# Nanobody variants against a Pseudomonas DUF3144 protein

An arginine stood out on the helical face of the target, a DUF3144 domain-containing protein from Pseudomonas, placing a positive charge among histidines, alanines, leucines and aromatic rings. Every structure here was modelled, and every verdict on binding was a prediction from the modelled interface, not a measurement.

Target sequence: MQTTDTALNSNTANAAALSQRLEAINEHVKASSASPAFKDATLKAGLAYAIFLTELEEGGTAHSEEQIQHLLERTEQHCHLYETEFTNLVKGSSEDE

Starting nanobody: DVQLVESGGGLVQAGGSLGLSCAASGTDLSYADVGWYRQAPGKQREMVATSFFFGGTIYADSAKGRFTISRDNAKNTVYLQMNSLKPEDTAVYYCNYLDPAGPSGDFDYWGQGTQVTVSS

Computed backbone of the complex, before any changes:
Amino acid sequence: MQTTDTALNSNTANAAALSQRLEAINEHVKASSASPAFKDATLKAGLAYAIFLTELEEGGTAHSEEQIQHLLERTEQHCHLYETEFTNLVKGSSEDE
Amino acid sequence: DVQLVESGGGLVQAGGSLGLSCAASGTDLSYADVGWYRQAPGKQREMVATSFFFGGTIYADSAKGRFTISRDNAKNTVYLQMNSLKPEDTAVYYCNYLDPAGPSGDFDYWGQGTQVTVSS
Repeated sequence: MQTTDTALNSNTANAAALSQRLEAINEHVKASSASPAFKDATLKAGLAYAIFLTELEEGGTAHSEEQIQHLLERTEQHCHLYETEFTNLVKGSSEDE
Repeated sequence: DVQLVESGGGLVQAGGSLGLSCAASGTDLSYADVGWYRQAPGKQREMVATSFFFGGTIYADSAKGRFTISRDNAKNTVYLQMNSLKPEDTAVYYCNYLDPAGPSGDFDYWGQGTQVTVSS
């Protein structure tokens, strides 16, 4: 591929990978024993990220490149933190309740 | 109508401390991922600290060990405590709020910024 699509291709590839991670997280949260408040908040955040990723993958986002990088970073941080801290996050919301 | 107002900036000598606040209105901070960013003259805006609603935090390497992000959901306010300040910390500091319930698809909100100046 030519150099002109490297950044755009990278954003779209990142978006597709994050979409898969986010979808798995959302399903896992729904099935978990976490409190209703934790589930509600986590799924709302996931929905916002999912809408952004879908727009980016479709190539029709209104976001600037700076906003795209910011939102991709925040989405990745959300996925990473959940994936590495899930047990602690769920315990904190539901233990001995 | 979401508004974020930063405060607490000012002039401080190197080695000093400052506490920043970001008060939110028109939204519920309890369910938001919030962050502090800074932009020095002629530089790109950079993340300093992020607090996730589900309890995690992330710090930039430049802030780790010196800065602490916290939130008071009852006051709808996020804080950044900055200790051991250096001249390199001189910047405009912004809070950033991701509100997934944004009514028009806008969910990425920024404050106007507060100036922090650290003199040597």

Residues were numbered sequentially along each chain, without an antibody scheme. The arginine, target Arg74, initially met binder Asp33, Thr50, Asn96 and Leu98.

## T50D/F54I/L98F

Computed binding went up sharply with T50D/F54I/L98F, which became the parent sequence. In CDR2, Thr50 had rested against target Arg74, whereas Asp50 formed a salt bridge with it. Branched Ile54 kept the old ring's contacts with target Phe38 and His78 and exchanged Leu81 for Thr42, Tyr82 and Leu89. In CDR3, Phe98 retained target Tyr49 and Arg74 and also reached Ala48 and Leu71. Charge pairing and broader nonpolar packing may both have helped, but no change was tested alone.

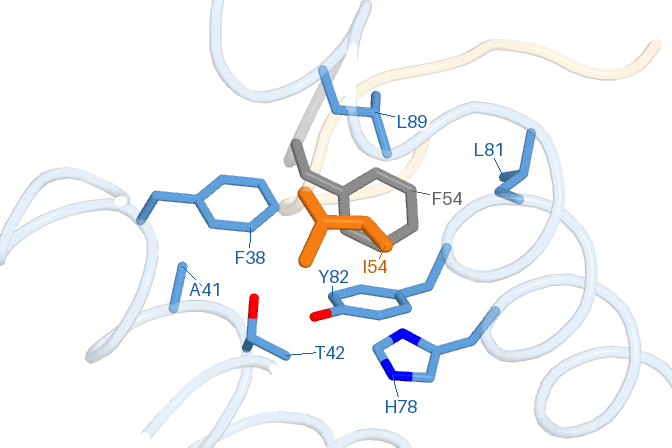
F54I, with the old side chain gray and the new one orange, among blue target residues including Phe38, His78 and Tyr82. These views use one predicted model apiece and draw its polar contacts as dashes; some don't hold up in repeat predictions, and the text doesn't count them.

## G55M/N96Y/F107W

The G55M/N96Y/F107W mutant ranked lower than the parent sequence. Replacing a CDR2 glycine that had only grazed the surface, Met55 reached target Thr42, His78, Leu81 and Tyr82. In CDR3, Trp107 added packing against target Ala48, Ile51 and Phe52, while Tyr96 kept the hydrogen bond to target His70 but lost the one to Arg74. Binder Tyr37 also lost its bond to His70. These polar losses may have outweighed the added packing.

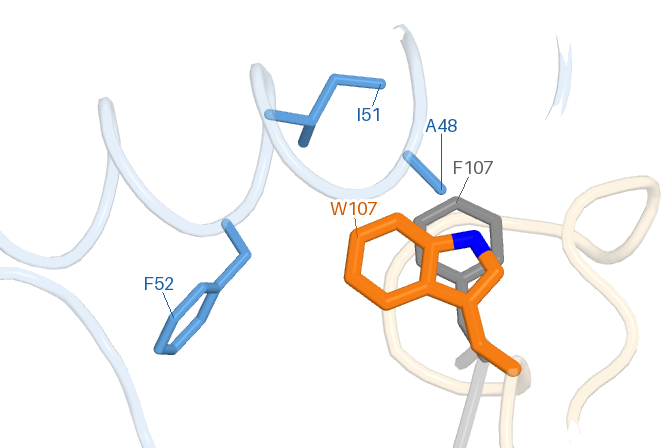
F107W beside target Ala48, Ile51 and Phe52.

## F52W/G56I/I58H

F52W/G56I/I58H made a far poorer predicted binder. In CDR2, Phe52 had lain against target Arg74, Gln77, His78 and Leu81, and Ile58 against Gln77 and Leu81. The mutant could not be placed reliably, so crowding by the larger residues at 52 and 56 remained a conjecture.

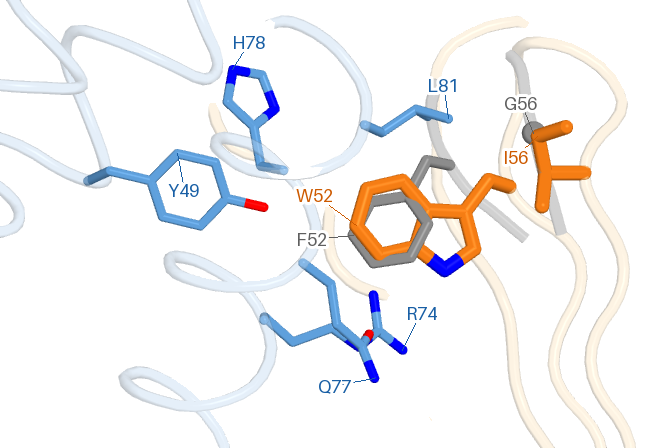
F52W and G56I near target Arg74, Gln77, His78 and Leu81.

## V34I/I54Y/F107V

With V34I/I54Y/F107V, computed binding went down steeply. The backbone of CDR1 Val34 had bonded to target Arg74, while binder Phe107 had lacked a stable partner. No dependable complex emerged. Tyrosine may have fitted poorly where Ile54 had nestled among target Phe38, His78 and Tyr82.

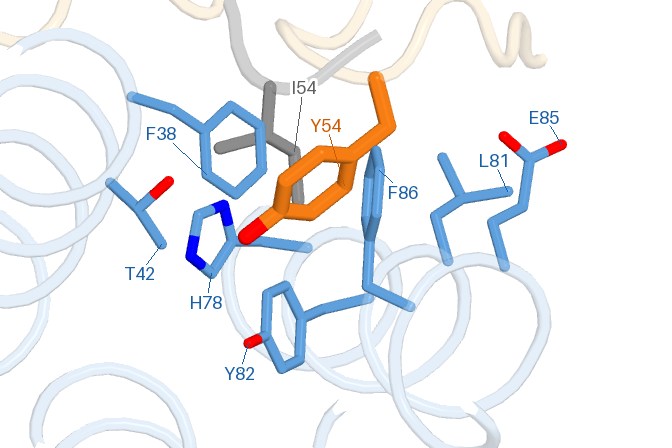
I54Y among target Phe38, Thr42, His78 and Tyr82.

## D28I/P100V

D28I/P100V was predicted to bind more tightly and became the parent sequence. CDR3 Pro100 had only brushed the target, but Val100 settled against its Ala45 and Ala48, whose small side chains leave room for a branched hydrophobic partner. Binder Ile54 gained target Leu81, although Asp33 and Phe98 lost packing against target Arg74. CDR1 position 28 made no lasting contact before or after, so contacts could not explain any contribution from it.

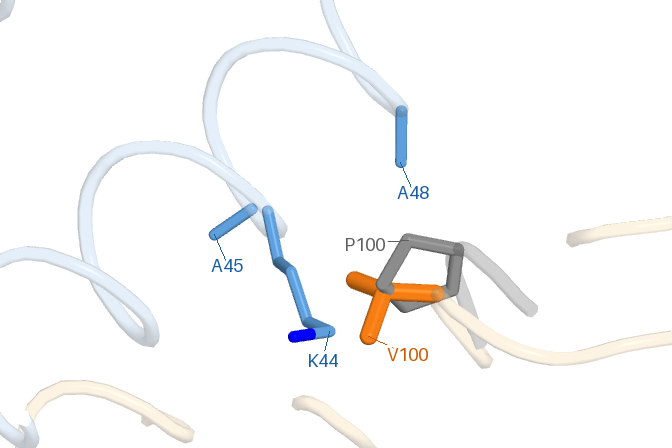
P100V beside target Lys44, Ala45 and Ala48.

## F53P/V100I

F53P/V100I ranked far below the new parent sequence. CDR2 Phe53 had covered target Ala41 and Lys44; proline gave up both, and neighbouring Ile54 lost target Thr42. Ile100 shifted from target Ala45 towards Leu47 and Ile51, keeping Ala48. Losing the ring or constraining the CDR2 backbone could have accounted for the drop.

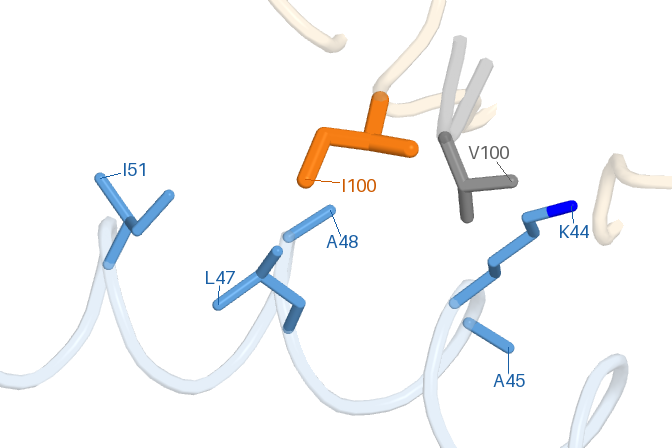
V100I near target Ala45, Leu47, Ala48 and Ile51.

## D33G/F52Y

The D33G/F52Y mutant was predicted to bind much more weakly. CDR1 Asp33 had hydrogen-bonded to target Tyr49 and made a backbone bond with Arg74, whereas glycine scarcely reached either. Binder Tyr52 kept the old ring's partners and added target Arg74, making the missing aspartate the likelier cause.

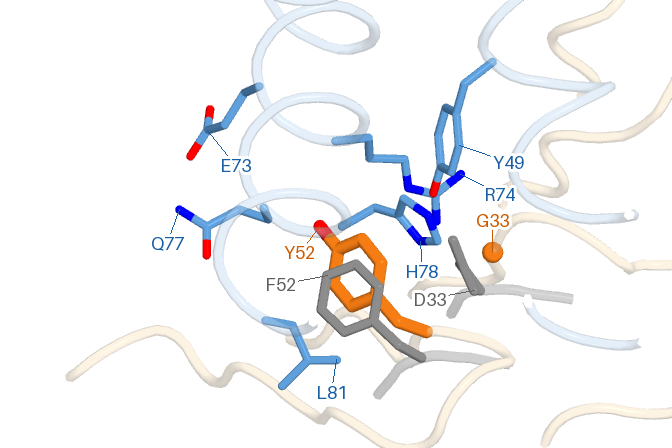
F52Y and D33G with target Tyr49, Arg74, Gln77 and His78.

## G56T/N96W/F107N

Computed binding fell heavily for G56T/N96W/F107N. Binder Asn96 had linked target His70 and Arg74 through hydrogen bonds, Phe107 had touched target Ile51, and Gly56 had sat at the interface edge. The new arrangement was uncertain, but a bulky indole seemed unlikely to replace the small amide's bonding.

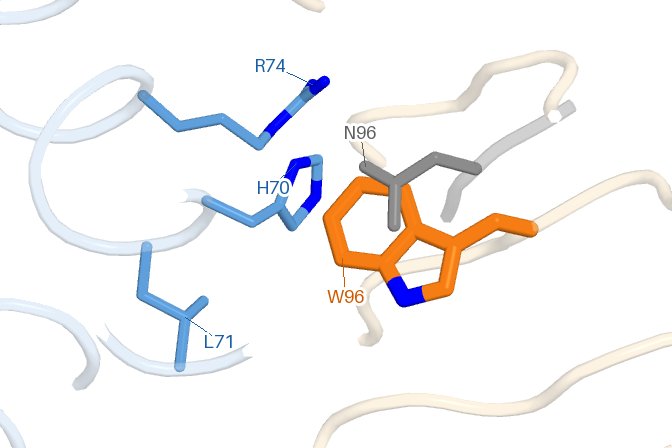
N96W beside target His70, Leu71 and Arg74.

## D33H/F98W/D108A

D33H/F98W/D108A was a much poorer predicted binder. It removed two hydrogen-bonding carboxylates: Asp33, paired with target Tyr49, and CDR3 Asp108, paired with target His70. It also enlarged the ring lying against target Ala48, Tyr49 and Leu71. Without a trustworthy model of the complex, these effects could not be traced.

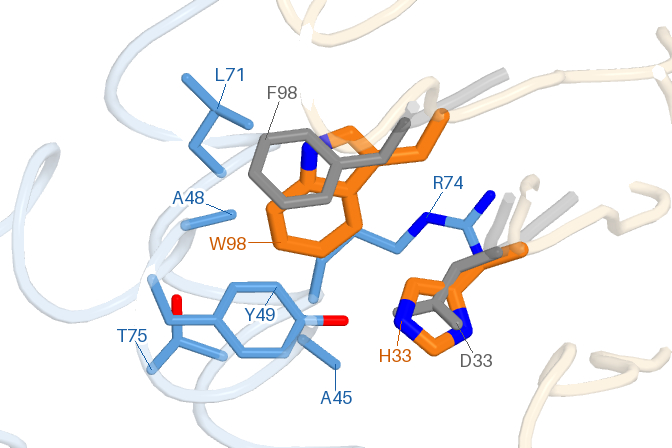
F98W and D33H near target Ala48, Tyr49, Leu71 and Arg74.

## I54R/G55H/F98W

The I54R/G55H/F98W mutant ranked far lower. Binder Ile54 had occupied a largely nonpolar patch that included target Ala41, Leu81, Tyr82 and Leu89. Burying a charge there, with extra bulk at 55 and 98, was plausibly costly, though the mutant's placement remained unresolved.

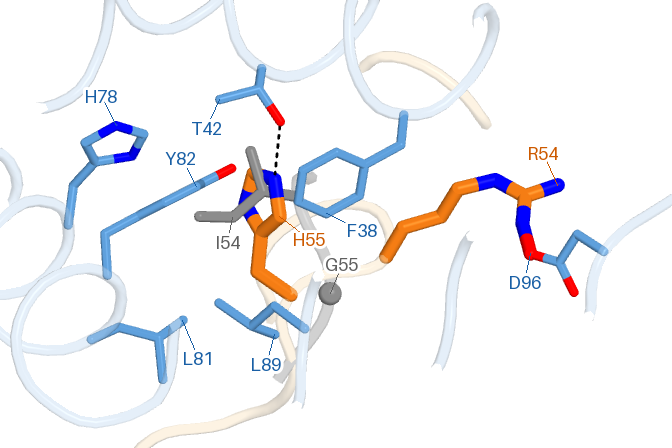
I54R and G55H among target Phe38, His78, Leu81 and Tyr82.

## D33L/V34D

D33L/V34D sent computed binding down markedly. In CDR1, Leu33 lost the hydrogen bonds to target Tyr49 and Arg74. Asp34 only skimmed Arg74, where valine had made a backbone bond. Moving the carboxylate one position along apparently failed to preserve its role.

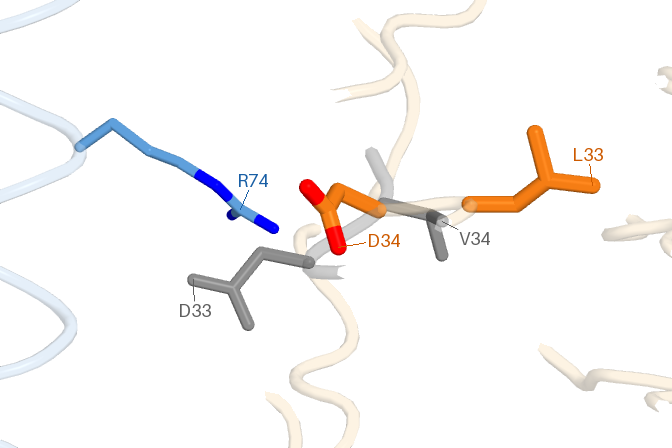
D33L and V34D beside target Arg74, with the old binder superimposed on the new pose.

## G55D/F98W/D108E

For G55D/F98W/D108E, the prediction was much weaker binding. Binder Asp108 had bonded to target His70 and touched Leu71; glutamate kept the charge but lengthened the reach. Asp55 introduced a charge where glycine had bordered target Leu81 and Leu89. The new contacts could not be established. Every mutant containing Trp98 fared badly, though none isolated it.

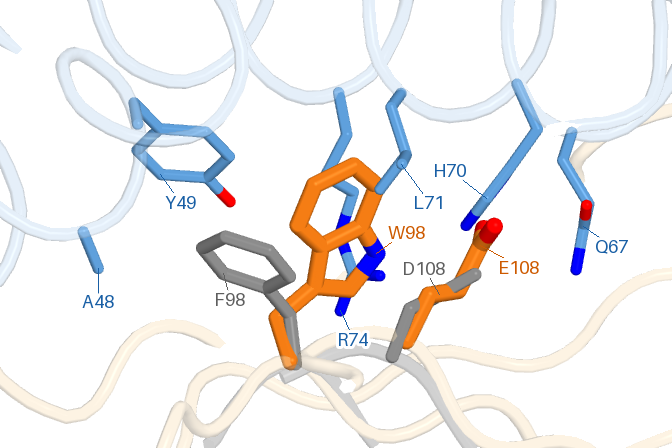
F98W and D108E near target Tyr49, His70 and Leu71, with the mutant superimposed on the parent sequence's pose.

## D50T/F53Y/S104P

D50T/F53Y/S104P ranked higher and became the parent sequence. Restoring Thr50 traded the salt bridge with target Arg74 for a hydrogen bond to Gln77. Arg74 gained a backbone bond with binder Asn96 and packing from Phe98, while losing its backbone bond with Asp33. Tyr53 kept target Ala41 but released Lys44. CDR3 Pro104, like the serine, made no persistent contact and may have stiffened the loop. The salt bridge was evidently dispensable here, although the contacts did not single out the source of the gain.

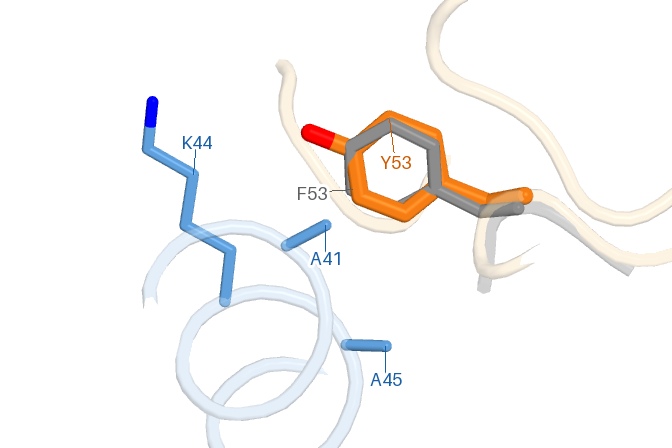
F53Y beside target Ala41, Lys44 and Ala45.

## I54N/F98H/V100F

Computed binding dropped sharply with I54N/F98H/V100F. Binder Ile54 had engaged target Ala41, Thr42, His78 and Leu81, but polar Asn54 touched only Phe38. His98 gained hydrogen bonds to target Tyr49 and His70 while losing Ala48 and Leu71, and Phe100 added contact with Tyr49. The new interactions apparently did not repay the lost hydrophobic packing.

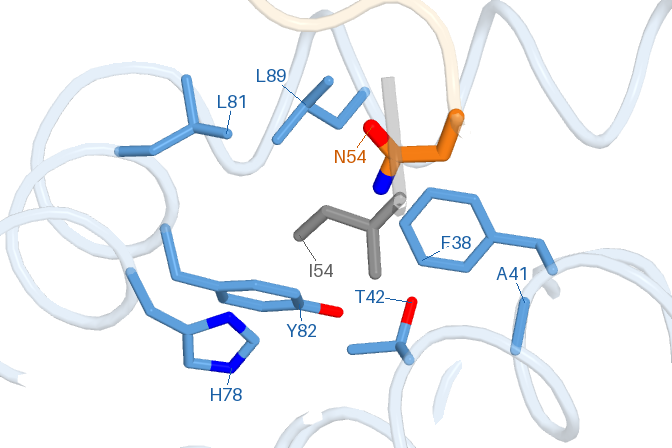
I54N among target Phe38, Thr42, His78 and Leu81.

## F52V/V100R

F52V/V100R gave a far poorer predicted binder. It removed the CDR2 ring spanning target Gln77, His78 and Leu81, and put a long, charged side chain where valine had met target Ala45 and Ala48. Either change could have disrupted packing, but the modelled complex was too uncertain to tell.

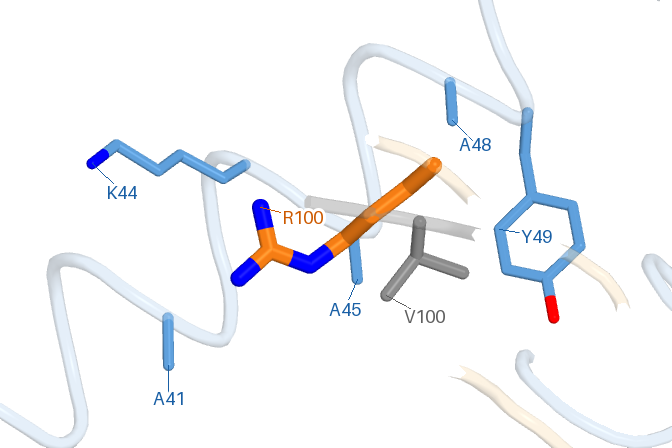
V100R near target Lys44, Ala45, Ala48 and Tyr49.

## T50N/G56W/F98K

T50N/G56W/F98K was predicted to bind far more weakly. Binder Thr50 had bonded to target Gln77, Gly56 had lain near Leu89, and Phe98 had covered Ala48, Tyr49, Leu71 and Arg74. No reliable binding geometry was found. Lysine may have been repelled by Arg74, and tryptophan may have strained the CDR2 loop.

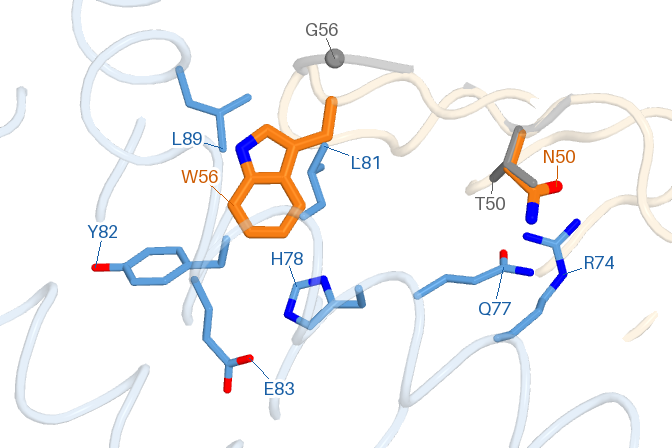
G56W and T50N near target Gln77, Leu81 and Leu89, with the mutant superimposed on the parent sequence's pose.

## The resulting design

The best design carried D28I/F53Y/F54I/L98F/P100V/S104P. It ranked far higher than the starting nanobody, and its interface was predicted with confidence.

Final sequence: DVQLVESGGGLVQAGGSLGLSCAASGTILSYADVGWYRQAPGKQREMVATSFYIGGTIYADSAKGRFTISRDNAKNTVYLQMNSLKPEDTAVYYCNYFDVAGPPGDFDYWGQGTQVTVSS

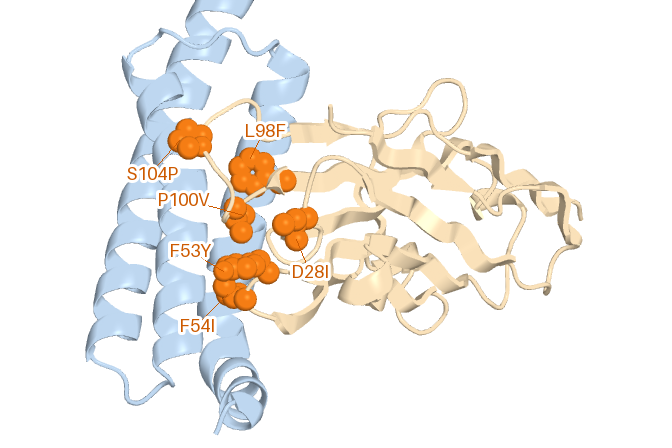
The final complex, with the target pale blue, the binder pale orange and side chains that differ from the start as orange spheres.

## What the target wanted

The predictions favored short polar side chains at the centre of the site: binder Asp33 for target Tyr49, Asn96 for His70 and Arg74, Asp108 for His70, and Thr50 for Gln77. In the binder framework, Tyr37 and Trp110 rested against target His70, and Arg45 formed a salt bridge with target Glu66.

Around that centre they favored well-sized hydrophobic groups: binder Phe52 and Ile58 along target Gln77 and Leu81, Ile54 between Thr42 and His78, Phe98 across Tyr49 and Leu71, Val100 on Ala45 and Ala48, and an aromatic ring at 53 over Ala41.

They argued against replacing Asp33 or binder Phe52, enlarging Asn96, putting proline at 53, using polar or oversized residues at 54 and 98, going larger than valine at 100, or adding side chains to Gly55 and Gly56. Because every mutant combined changes, each preference remained an inference.